Scientist: The target is the phage gp6-like head-tail connector protein from an unclassified Aureimonas.

Target sequence: MAPSVADLKAQLTIEHDEDDALLAGKITAATGYMLDYTGRDEIPKGERAASAYREAILLTAAHLYTHRGDGSEIVDIPATARRLVAAYYDWPI

Starting nanobody, numbered sequentially: DVQLVESGGGLVQPGGSLRLSCAASESNIKYITIAWYRQGPGEQRELVAVITGDGITKYADSVKGRFTISRDNAKNMVYLLMSNLRPEDTAVYYCNRLRRGPWGQGTQVTVSS

Structure prediction before any mutation:
């Protein structure tokens, strides 16, 4: 299950609602990046995989939010987020 | 969506080499797993090579030792170096994210005498 905007706000200690749409967008982007990193089109079934992706998505979304003003097209997926889901690479060959 | 454009195809003799390029124009592909596929005449599209965001590569058995996939994250590019080409390598080649559409136009590789 993907994290909620409330979860991300708790991670970032945000207590206002003014960035809710922006935060939702970062969660969507982070979810896509973590799936693309592992070569998957959906989060694998299972409680362990769901928890790993949830935490990786939170870390990545928080990173995207805190760096949203860099003006660059460079996206950096935090090493900690990558390590959480690295075991879930899907090798079709 | 990630938009990828293939280039570098052409006509080459058996035993020759080509380098295909996969460019992302609107999205950063750093850390994204990218694959090359090919589709020969009357055949289904098949996976040829994969490169992960961390640079780990895998190849279909039919191309191992002849093809090399690589990436240059600074240029936002993925490449397929094809060596010792054979007529059965003739196909339209596509790059894409694993298990994701839509497909680009592809780039035609023709290996013929």
């Amino acid at each position: 299950m993907a994290p909620s905007v409330a979860d991300l706000k708790a991670q970032l200690t945000i207590e206002h609602d003014e960035d809710d749409a922006l935060l939702a967008g970062k969660i969507t982007a982070a979810t896509g990046y973590m799936l693309d990193y592992t070569g998957r089109d959906e989060i694998p079934k299972g409680e362990r995989a769901a928890s790993a992706y949830r935490e990786a998505i939170l870390l990545t979304a928080a990173h995207l939010y805190t760096h949203r003003g860099d003006g660059s097209e460079i996206v950096d997926i935090p090493a900690t987020a990558r390590r959480l889901v690295a075991a879930y690479y899907d090798w079709p060959i | 969506d990630v938009q990828l454009v293939e280039s570098g195809g052409g006509l080459v003799q058996p035993g020759g080499s080509l380098r295909l390029s996969c460019a992302a124009s609107e999205s950063n592909i750093k850390y994204i797993t990218i694959a090359w596929y090919r589709q020969g005449p009357g055949e289904q599209r098949e996976l040829v090579a994969v490169i992960t965001g961390d640079g780990i590569t895998k190849y279909a058995d039919s191309v191992k030792g002849r093809f090399t996939i690589s990436r240059d994250n600074a240029k936002n590019m993925v490449y397929l170096l094809m060596s010792n080409l054979r007529p059965e390598d003739t196909a339209v080649y596509y790059c894409n994210r694993l298990r994701r559409g839509p497909w680009g136009q592809g780039t035609q590789v023709t290996v013929s005498s």

All structures and outcomes here are computed predictions rather than measurements, and real binding may differ.

Is mutating the binder's Ile32 to Val and Thr52 to Asn bad news for binding?

Colleague: No, it's predicted to be good news, and this becomes the working design. Position 32 still rests on the target's Asp36, and 52 on its Tyr89 and Trp91. Elsewhere, binder Thr33, Val50 and Arg99 gain packing on target Gly39, Trp91 and Pro92 respectively. That suggests a closer fit, though neither mutation can take sole credit.

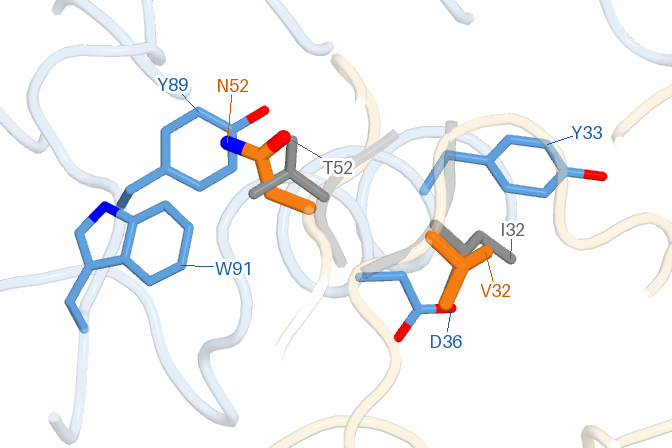
Thr52 to Asn and Ile32 to Val, with old side chains gray, new ones orange, and target residues including Asp36, Tyr89 and Trp91 blue. Each close-up shows one of several predicted models, with close polar atoms joined by dashes; a bond that most other predictions lack is treated as absent in the text.

Scientist: Is binding better after Tyr31 to Ser and Arg99 to Gln, or not?

Colleague: It's predicted to be far worse, with no reliable placement of the binder. In the working design, Tyr31 hydrogen-bonds to target Asp76 and lies against Ile77 and Arg82, while binder Arg99 forms a salt bridge with target Asp90. Serine probably can't cover the ring's surface, but the two effects aren't separated.

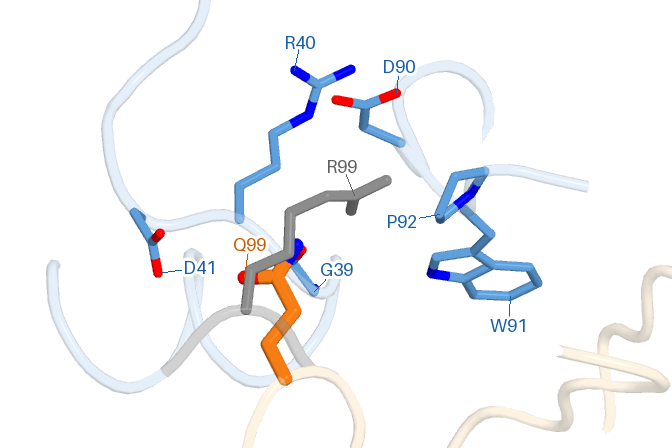
Arg99 to Gln, with target Gly39, Asp90 and Pro92.

Scientist: Do Gly53 to Asp, Asp54 to Trp and Leu98 to Ile push affinity up or down?

Colleague: Far down in the prediction, which finds no convincing complex. Binder Asp54 normally hydrogen-bonds to target Tyr37 and Tyr89 and pairs with Arg82. Binder Gly53 grazes those tyrosines, and Leu98 sits on target Gly39 and Pro92. Added bulk in CDR2, the second binding loop, may crowd the tyrosines.

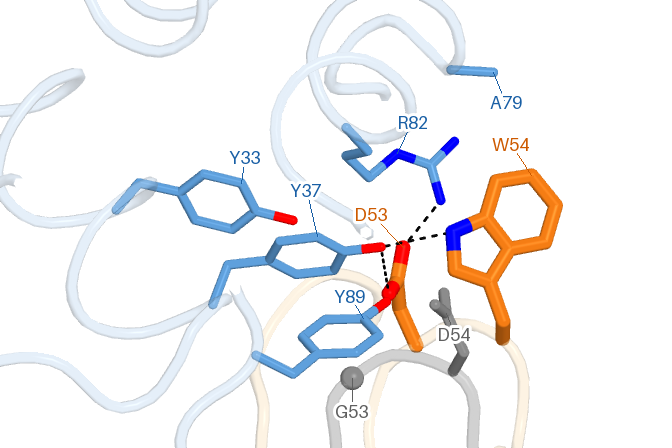
Asp54 to Trp and Gly53 to Asp, with target Tyr37, Arg82 and Tyr89.

Scientist: Does binding rise after Asn28 to Val and Asp54 to Val?

Colleague: No, predicted binding falls. Val28 picks up packing on target Val75, but Val54 only skims the target's Tyr37 and Tyr89. Its hydrocarbon side chain can make neither aspartate's hydrogen bonds nor its salt bridge to target Arg82, which plausibly outweighs the gain.

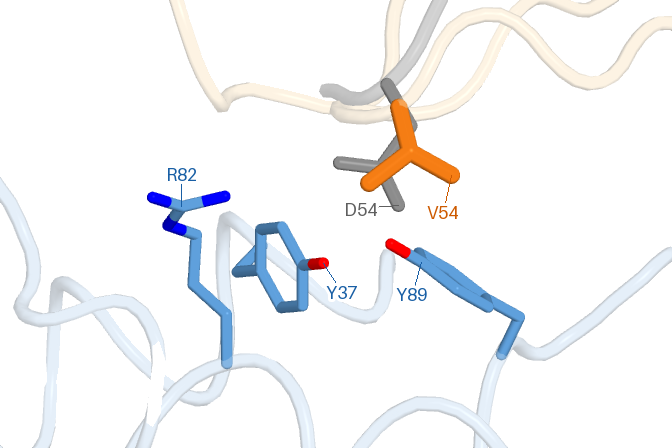
Asp54 to Val, with target Tyr37, Arg82 and Tyr89.

Scientist: Is Lys30 to Arg bad news for binding?

Colleague: Neither good nor bad, according to the prediction. Lysine has no consistent partner, and arginine only brushes target Ile74. The swap keeps a positive charge at the interface's edge, and the working design keeps Lys30.

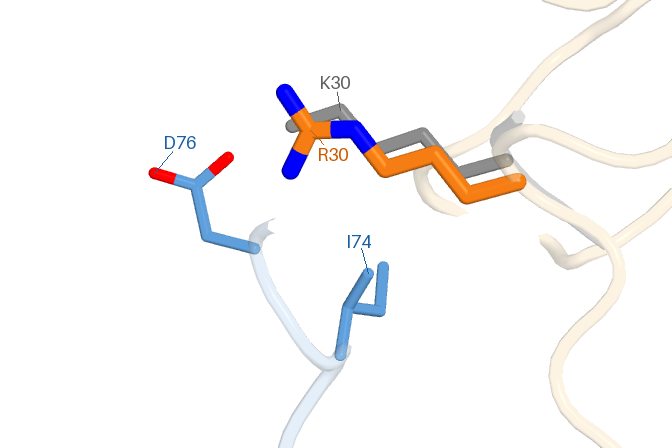
Lys30 to Arg, with target Ile74 and Asp76.

Scientist: Is binding better after Asp54 to Glu?

Colleague: Better, yes, as modelled, and Glu54 is carried forward. It retains the hydrogen bond and packing with target Tyr37 and the salt bridge to Arg82, while losing the bond to Tyr89. The extra methylene may place the acid more comfortably, though the contacts alone don't explain the gain.

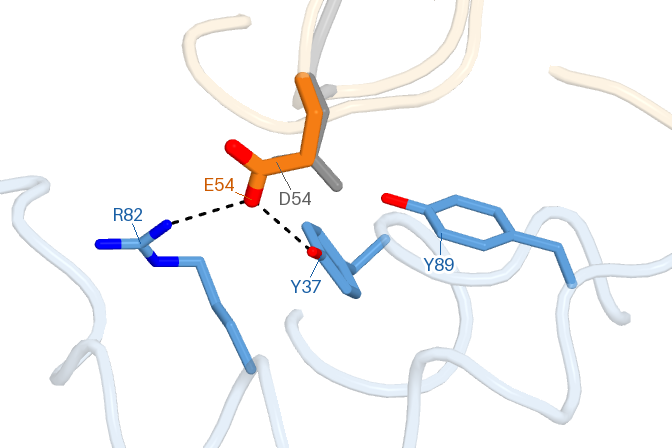
Asp54 to Glu, with target Tyr37, Arg82 and Tyr89.

Scientist: Which way do Tyr59 to Asn, Arg97 to Gly and Arg100 to Leu push affinity?

Colleague: Sharply down, the prediction says, leaving no dependable pose. Both arginines, in the binder's CDR3 loop, form salt bridges with target Asp36, whereas Tyr59 hardly reaches target Ile93. Removing both positive partners of that acid is the likeliest cause.

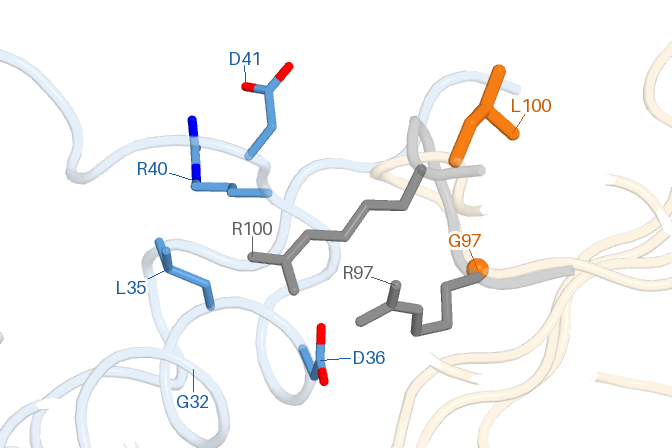
Arg100 to Leu and Arg97 to Gly, laid onto the earlier design's pose, with target Asp36, Arg40 and Asp41.

Scientist: Does binding rise with Tyr31 to His and Gly53 to Thr?

Colleague: No, it's expected to fall steeply. His31 keeps the packing on target Ile77 and Arg82 and bonds to Asp76, but loses Tyr37. Thr53 now presses on target Tyr37 and bonds to Tyr89, while binder Glu54 loses its hold on target Tyr37 and Arg82. The branched threonine may displace its neighbour, although histidine could contribute.

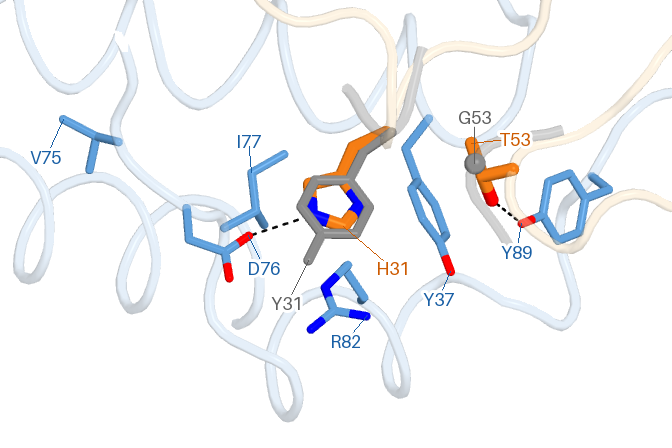
Tyr31 to His and Gly53 to Thr, with target Tyr37, Asp76, Ile77, Arg82 and Tyr89.

Scientist: Are Asn28 to Asp, Tyr31 to Gly and Asn52 to Ile bad news?

Colleague: Yes, very bad news for predicted binding. Asp28 lets go of target Val75, and Gly31 gives up the ring's packing on target Tyr37, Ile77 and Arg82. The binder shifts, with Ile52 leaving target Tyr89 for Tyr33 and Asp36 while staying on Trp91. Binder Thr33 also loses its hydrogen bonds to the target backbone, which probably help align the two proteins.

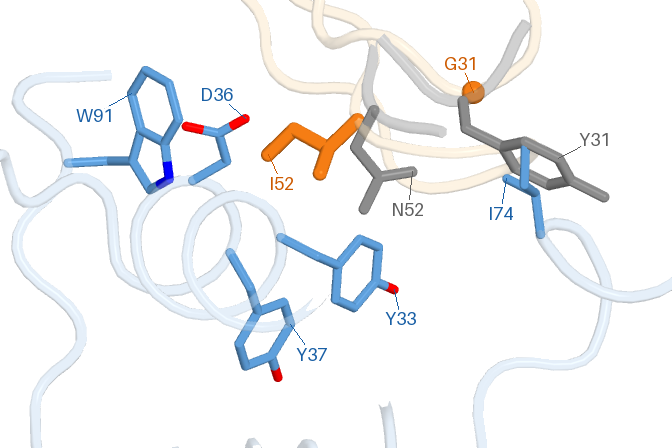
Asn52 to Ile and Tyr31 to Gly, with the old binder laid onto the new pose beside target Tyr33, Asp36, Ile74 and Trp91.

Scientist: Is binding better after Gly53 to Gln alone, or not?

Colleague: It's far worse in the prediction, and no trustworthy pose emerges. Glycine lies just within reach of target Tyr37 and Tyr89. This mutation is enough by itself, which suggests too little room there for a long side chain.

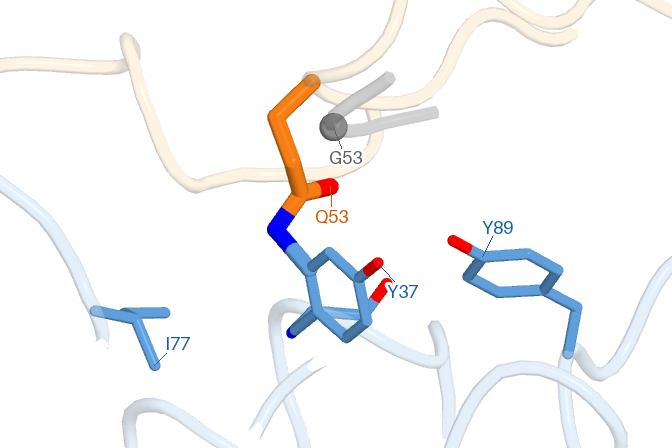
Gly53 to Gln, with target Tyr37, Ile77 and Tyr89.

Scientist: Do Lys30 to Gln and Val32 to Glu move affinity up or down?

Colleague: A long way down, as computed, with the binder's position left uncertain. Lys30 has no regular contact to lose, but Val32 leans on target Asp36. Glutamate there would put one negative charge beside another, so repulsion is a reasonable guess.

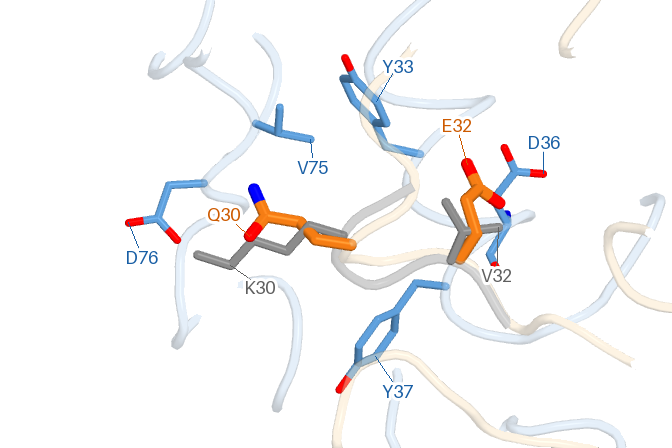
Val32 to Glu and Lys30 to Gln, laid onto the earlier design's pose, with target Asp36, Tyr37 and Asp76.

Scientist: Tell me whether binding rises after Asn28 to Thr and Asn52 to Ile.

Colleague: No, modelled binding falls. Position 28 still touches target Val75, and 52 still lies against target Tyr89 and Trp91. Isoleucine can't make asparagine's hydrogen bond to that tyrosine, so a small polar residue may suit 52 better, though Thr28 could share the blame.

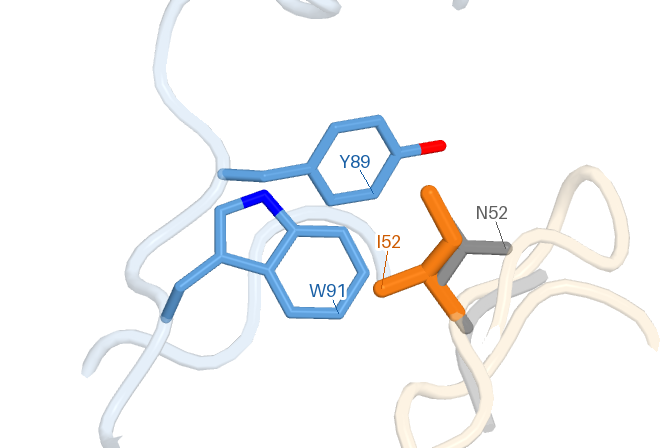
Asn52 to Ile, with target Tyr89 and Trp91.

Scientist: Is the variant with Tyr31 to Ile, Glu54 to Asp and Arg97 to Ile bad news?

Colleague: Yes, it's predicted to bind far worse. Of the ring's partners, Ile31 keeps only target Ile77. Asp54 bonds to target Tyr37 and Tyr89 but here lacks the bridge to Arg82, and Ile97 touches target Asp36 without balancing its charge. Aspartate at 54 is already the less favored acid, and the other losses probably add to that.

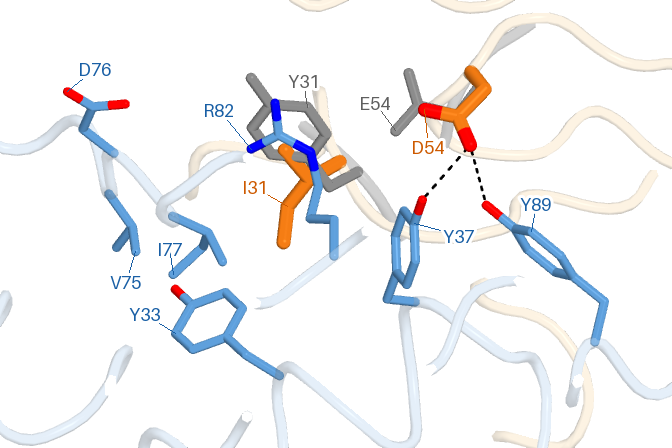
Tyr31 to Ile and Glu54 to Asp, with target Tyr37, Ile77, Arg82 and Tyr89.

Scientist: Is binding better after Arg99 to Asn, or not?

Colleague: Better, yes, by prediction, so Asn99 joins the working design. It keeps the hydrogen bond to the backbone of target Gly39 and replaces the salt bridge to Asp90 with a hydrogen bond. A short amide may link the same partners while giving up less flexibility than arginine does.

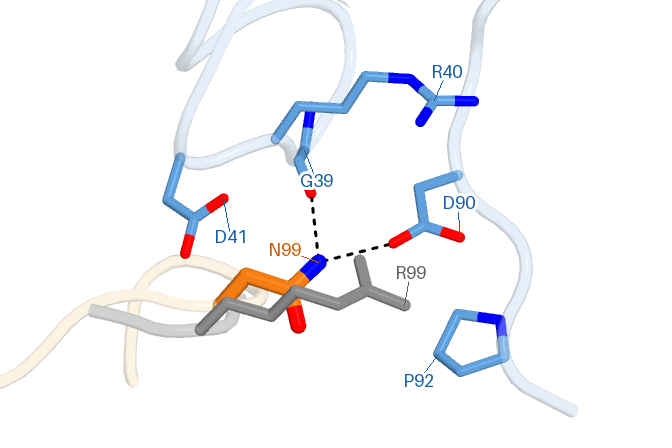
Arg99 to Asn, with target Gly39, Asp90 and Pro92.

Scientist: Do Ile56 to Asn, Tyr59 to His and Arg97 to Tyr send affinity up or down?

Colleague: Down, by a large predicted margin. Position 56 still meets target Trp91, and 59 still only grazes target Ile93. Tyr97, however, loses the salt bridge to target Asp36 and finds no lasting replacement, making it the main suspect.

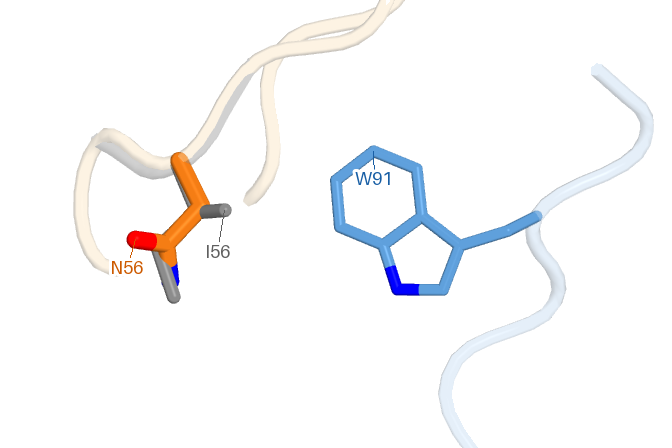
Ile56 to Asn, with target Trp91.

Scientist: Does binding rise after Gly53 to Ala?

Colleague: No, it stays about flat in the prediction, so Gly53 remains. The new methyl settles on target Tyr37, but binder Tyr31 loses that partner, Asn28 leaves target Val75, and Glu54 loses its bridge to target Arg82. A methyl seems to fit, with gains and losses perhaps cancelling.

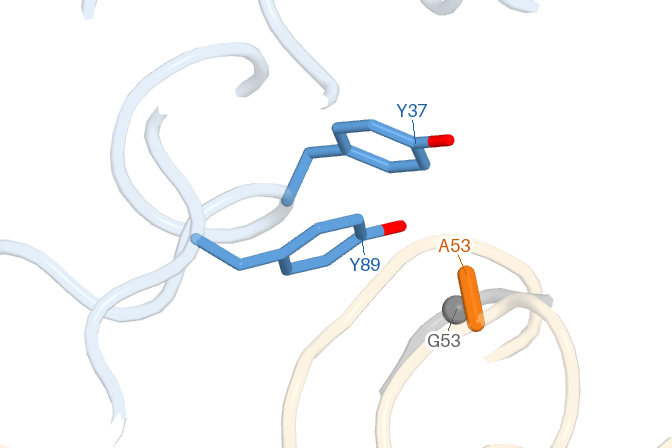
Gly53 to Ala, with target Tyr37 and Tyr89.

Scientist: Are Asn52 to Phe and Ile56 to Glu bad news for binding?

Colleague: Yes, the expected loss is large. Position 52 trades target Tyr89 for Tyr37 while keeping Trp91, and the binder moves. Glu56 comes off target Trp91, and Tyr31 comes off target Tyr37 and Arg82. The bulky phenyl ring may force that rearrangement.

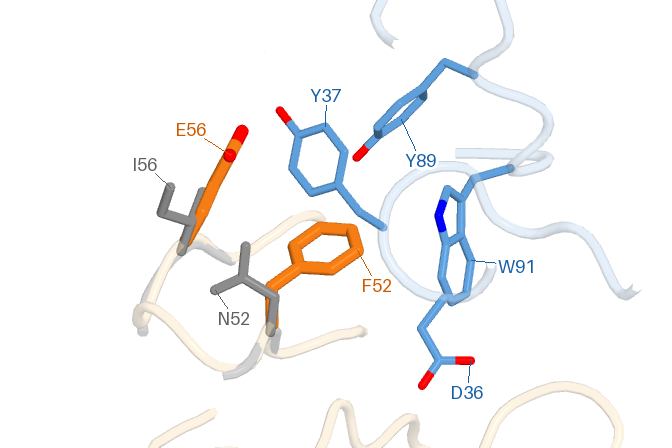
Asn52 to Phe and Ile56 to Glu, with the old binder laid onto the new pose beside target Tyr37, Tyr89 and Trp91.

Scientist: Is binding better after Asn28 to Ser, Ile34 to Leu and Ile56 to Glu?

Colleague: Better, yes, in the prediction, and all three are kept. Ser28 drops the contact with target Val75, position 34 has no stable target contact either way, and Glu56 rests on target Trp91 as isoleucine does. These contacts don't explain the gain. Glu56 is tolerated, though, which points to Phe52 as the previous variant's problem.

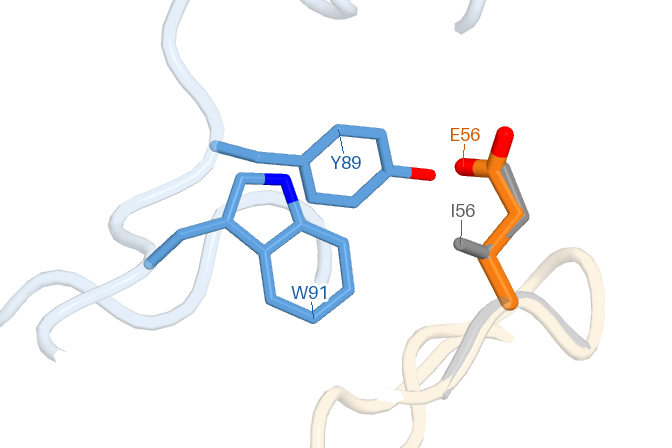
Ile56 to Glu, with target Tyr89 and Trp91.

Scientist: Which design is best overall?

Colleague: This working design, predicted to bind far better than the start, with a confidently modelled interface. It carries Ser28, Val32, Leu34, Asn52, Glu54, Glu56 and Asn99.

Final sequence: DVQLVESGGGLVQPGGSLRLSCAASESSIKYVTLAWYRQGPGEQRELVAVINGEGETKYADSVKGRFTISRDNAKNMVYLLMSNLRPEDTAVYYCNRLNRGPWGQGTQVTVSS

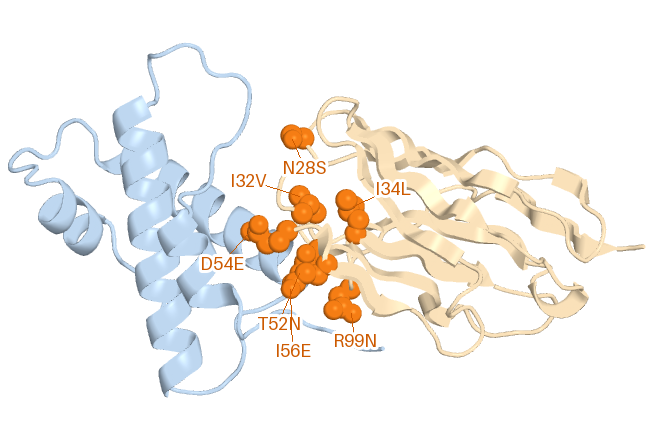
The whole final complex, with the target pale blue, the binder pale orange and side chains that differ from the start as orange spheres.

Scientist: What does this target want from a binder?

Colleague: The predictions favor positive charge around target Asp36, supplied by binder Arg97 and Arg100, with a small nonpolar Val32 alongside and Thr33 bonding to the target backbone. They also favor Tyr31 spread across target Tyr37, Ile77 and Arg82. The case for these rests on contacts and combined mutations.

Single mutations give firmer guidance. They favor glutamate at 54, reaching target Tyr37 and Arg82, asparagine at 99, linking target Gly39 and Asp90, and glycine or at most alanine at 53.

The target's tail, Tyr89 to Ile93, is covered by binder Leu47, Val50, Asn52, Glu56, Lys58 and Leu98, mostly through packing. A compact polar residue seems best at 52, while 56 accepts isoleucine or glutamate. The predictions argue against larger side chains at 53, hydrophobic replacements at 52 or 54, an acid at 32, and giving up Tyr31 or the arginines facing target Asp36.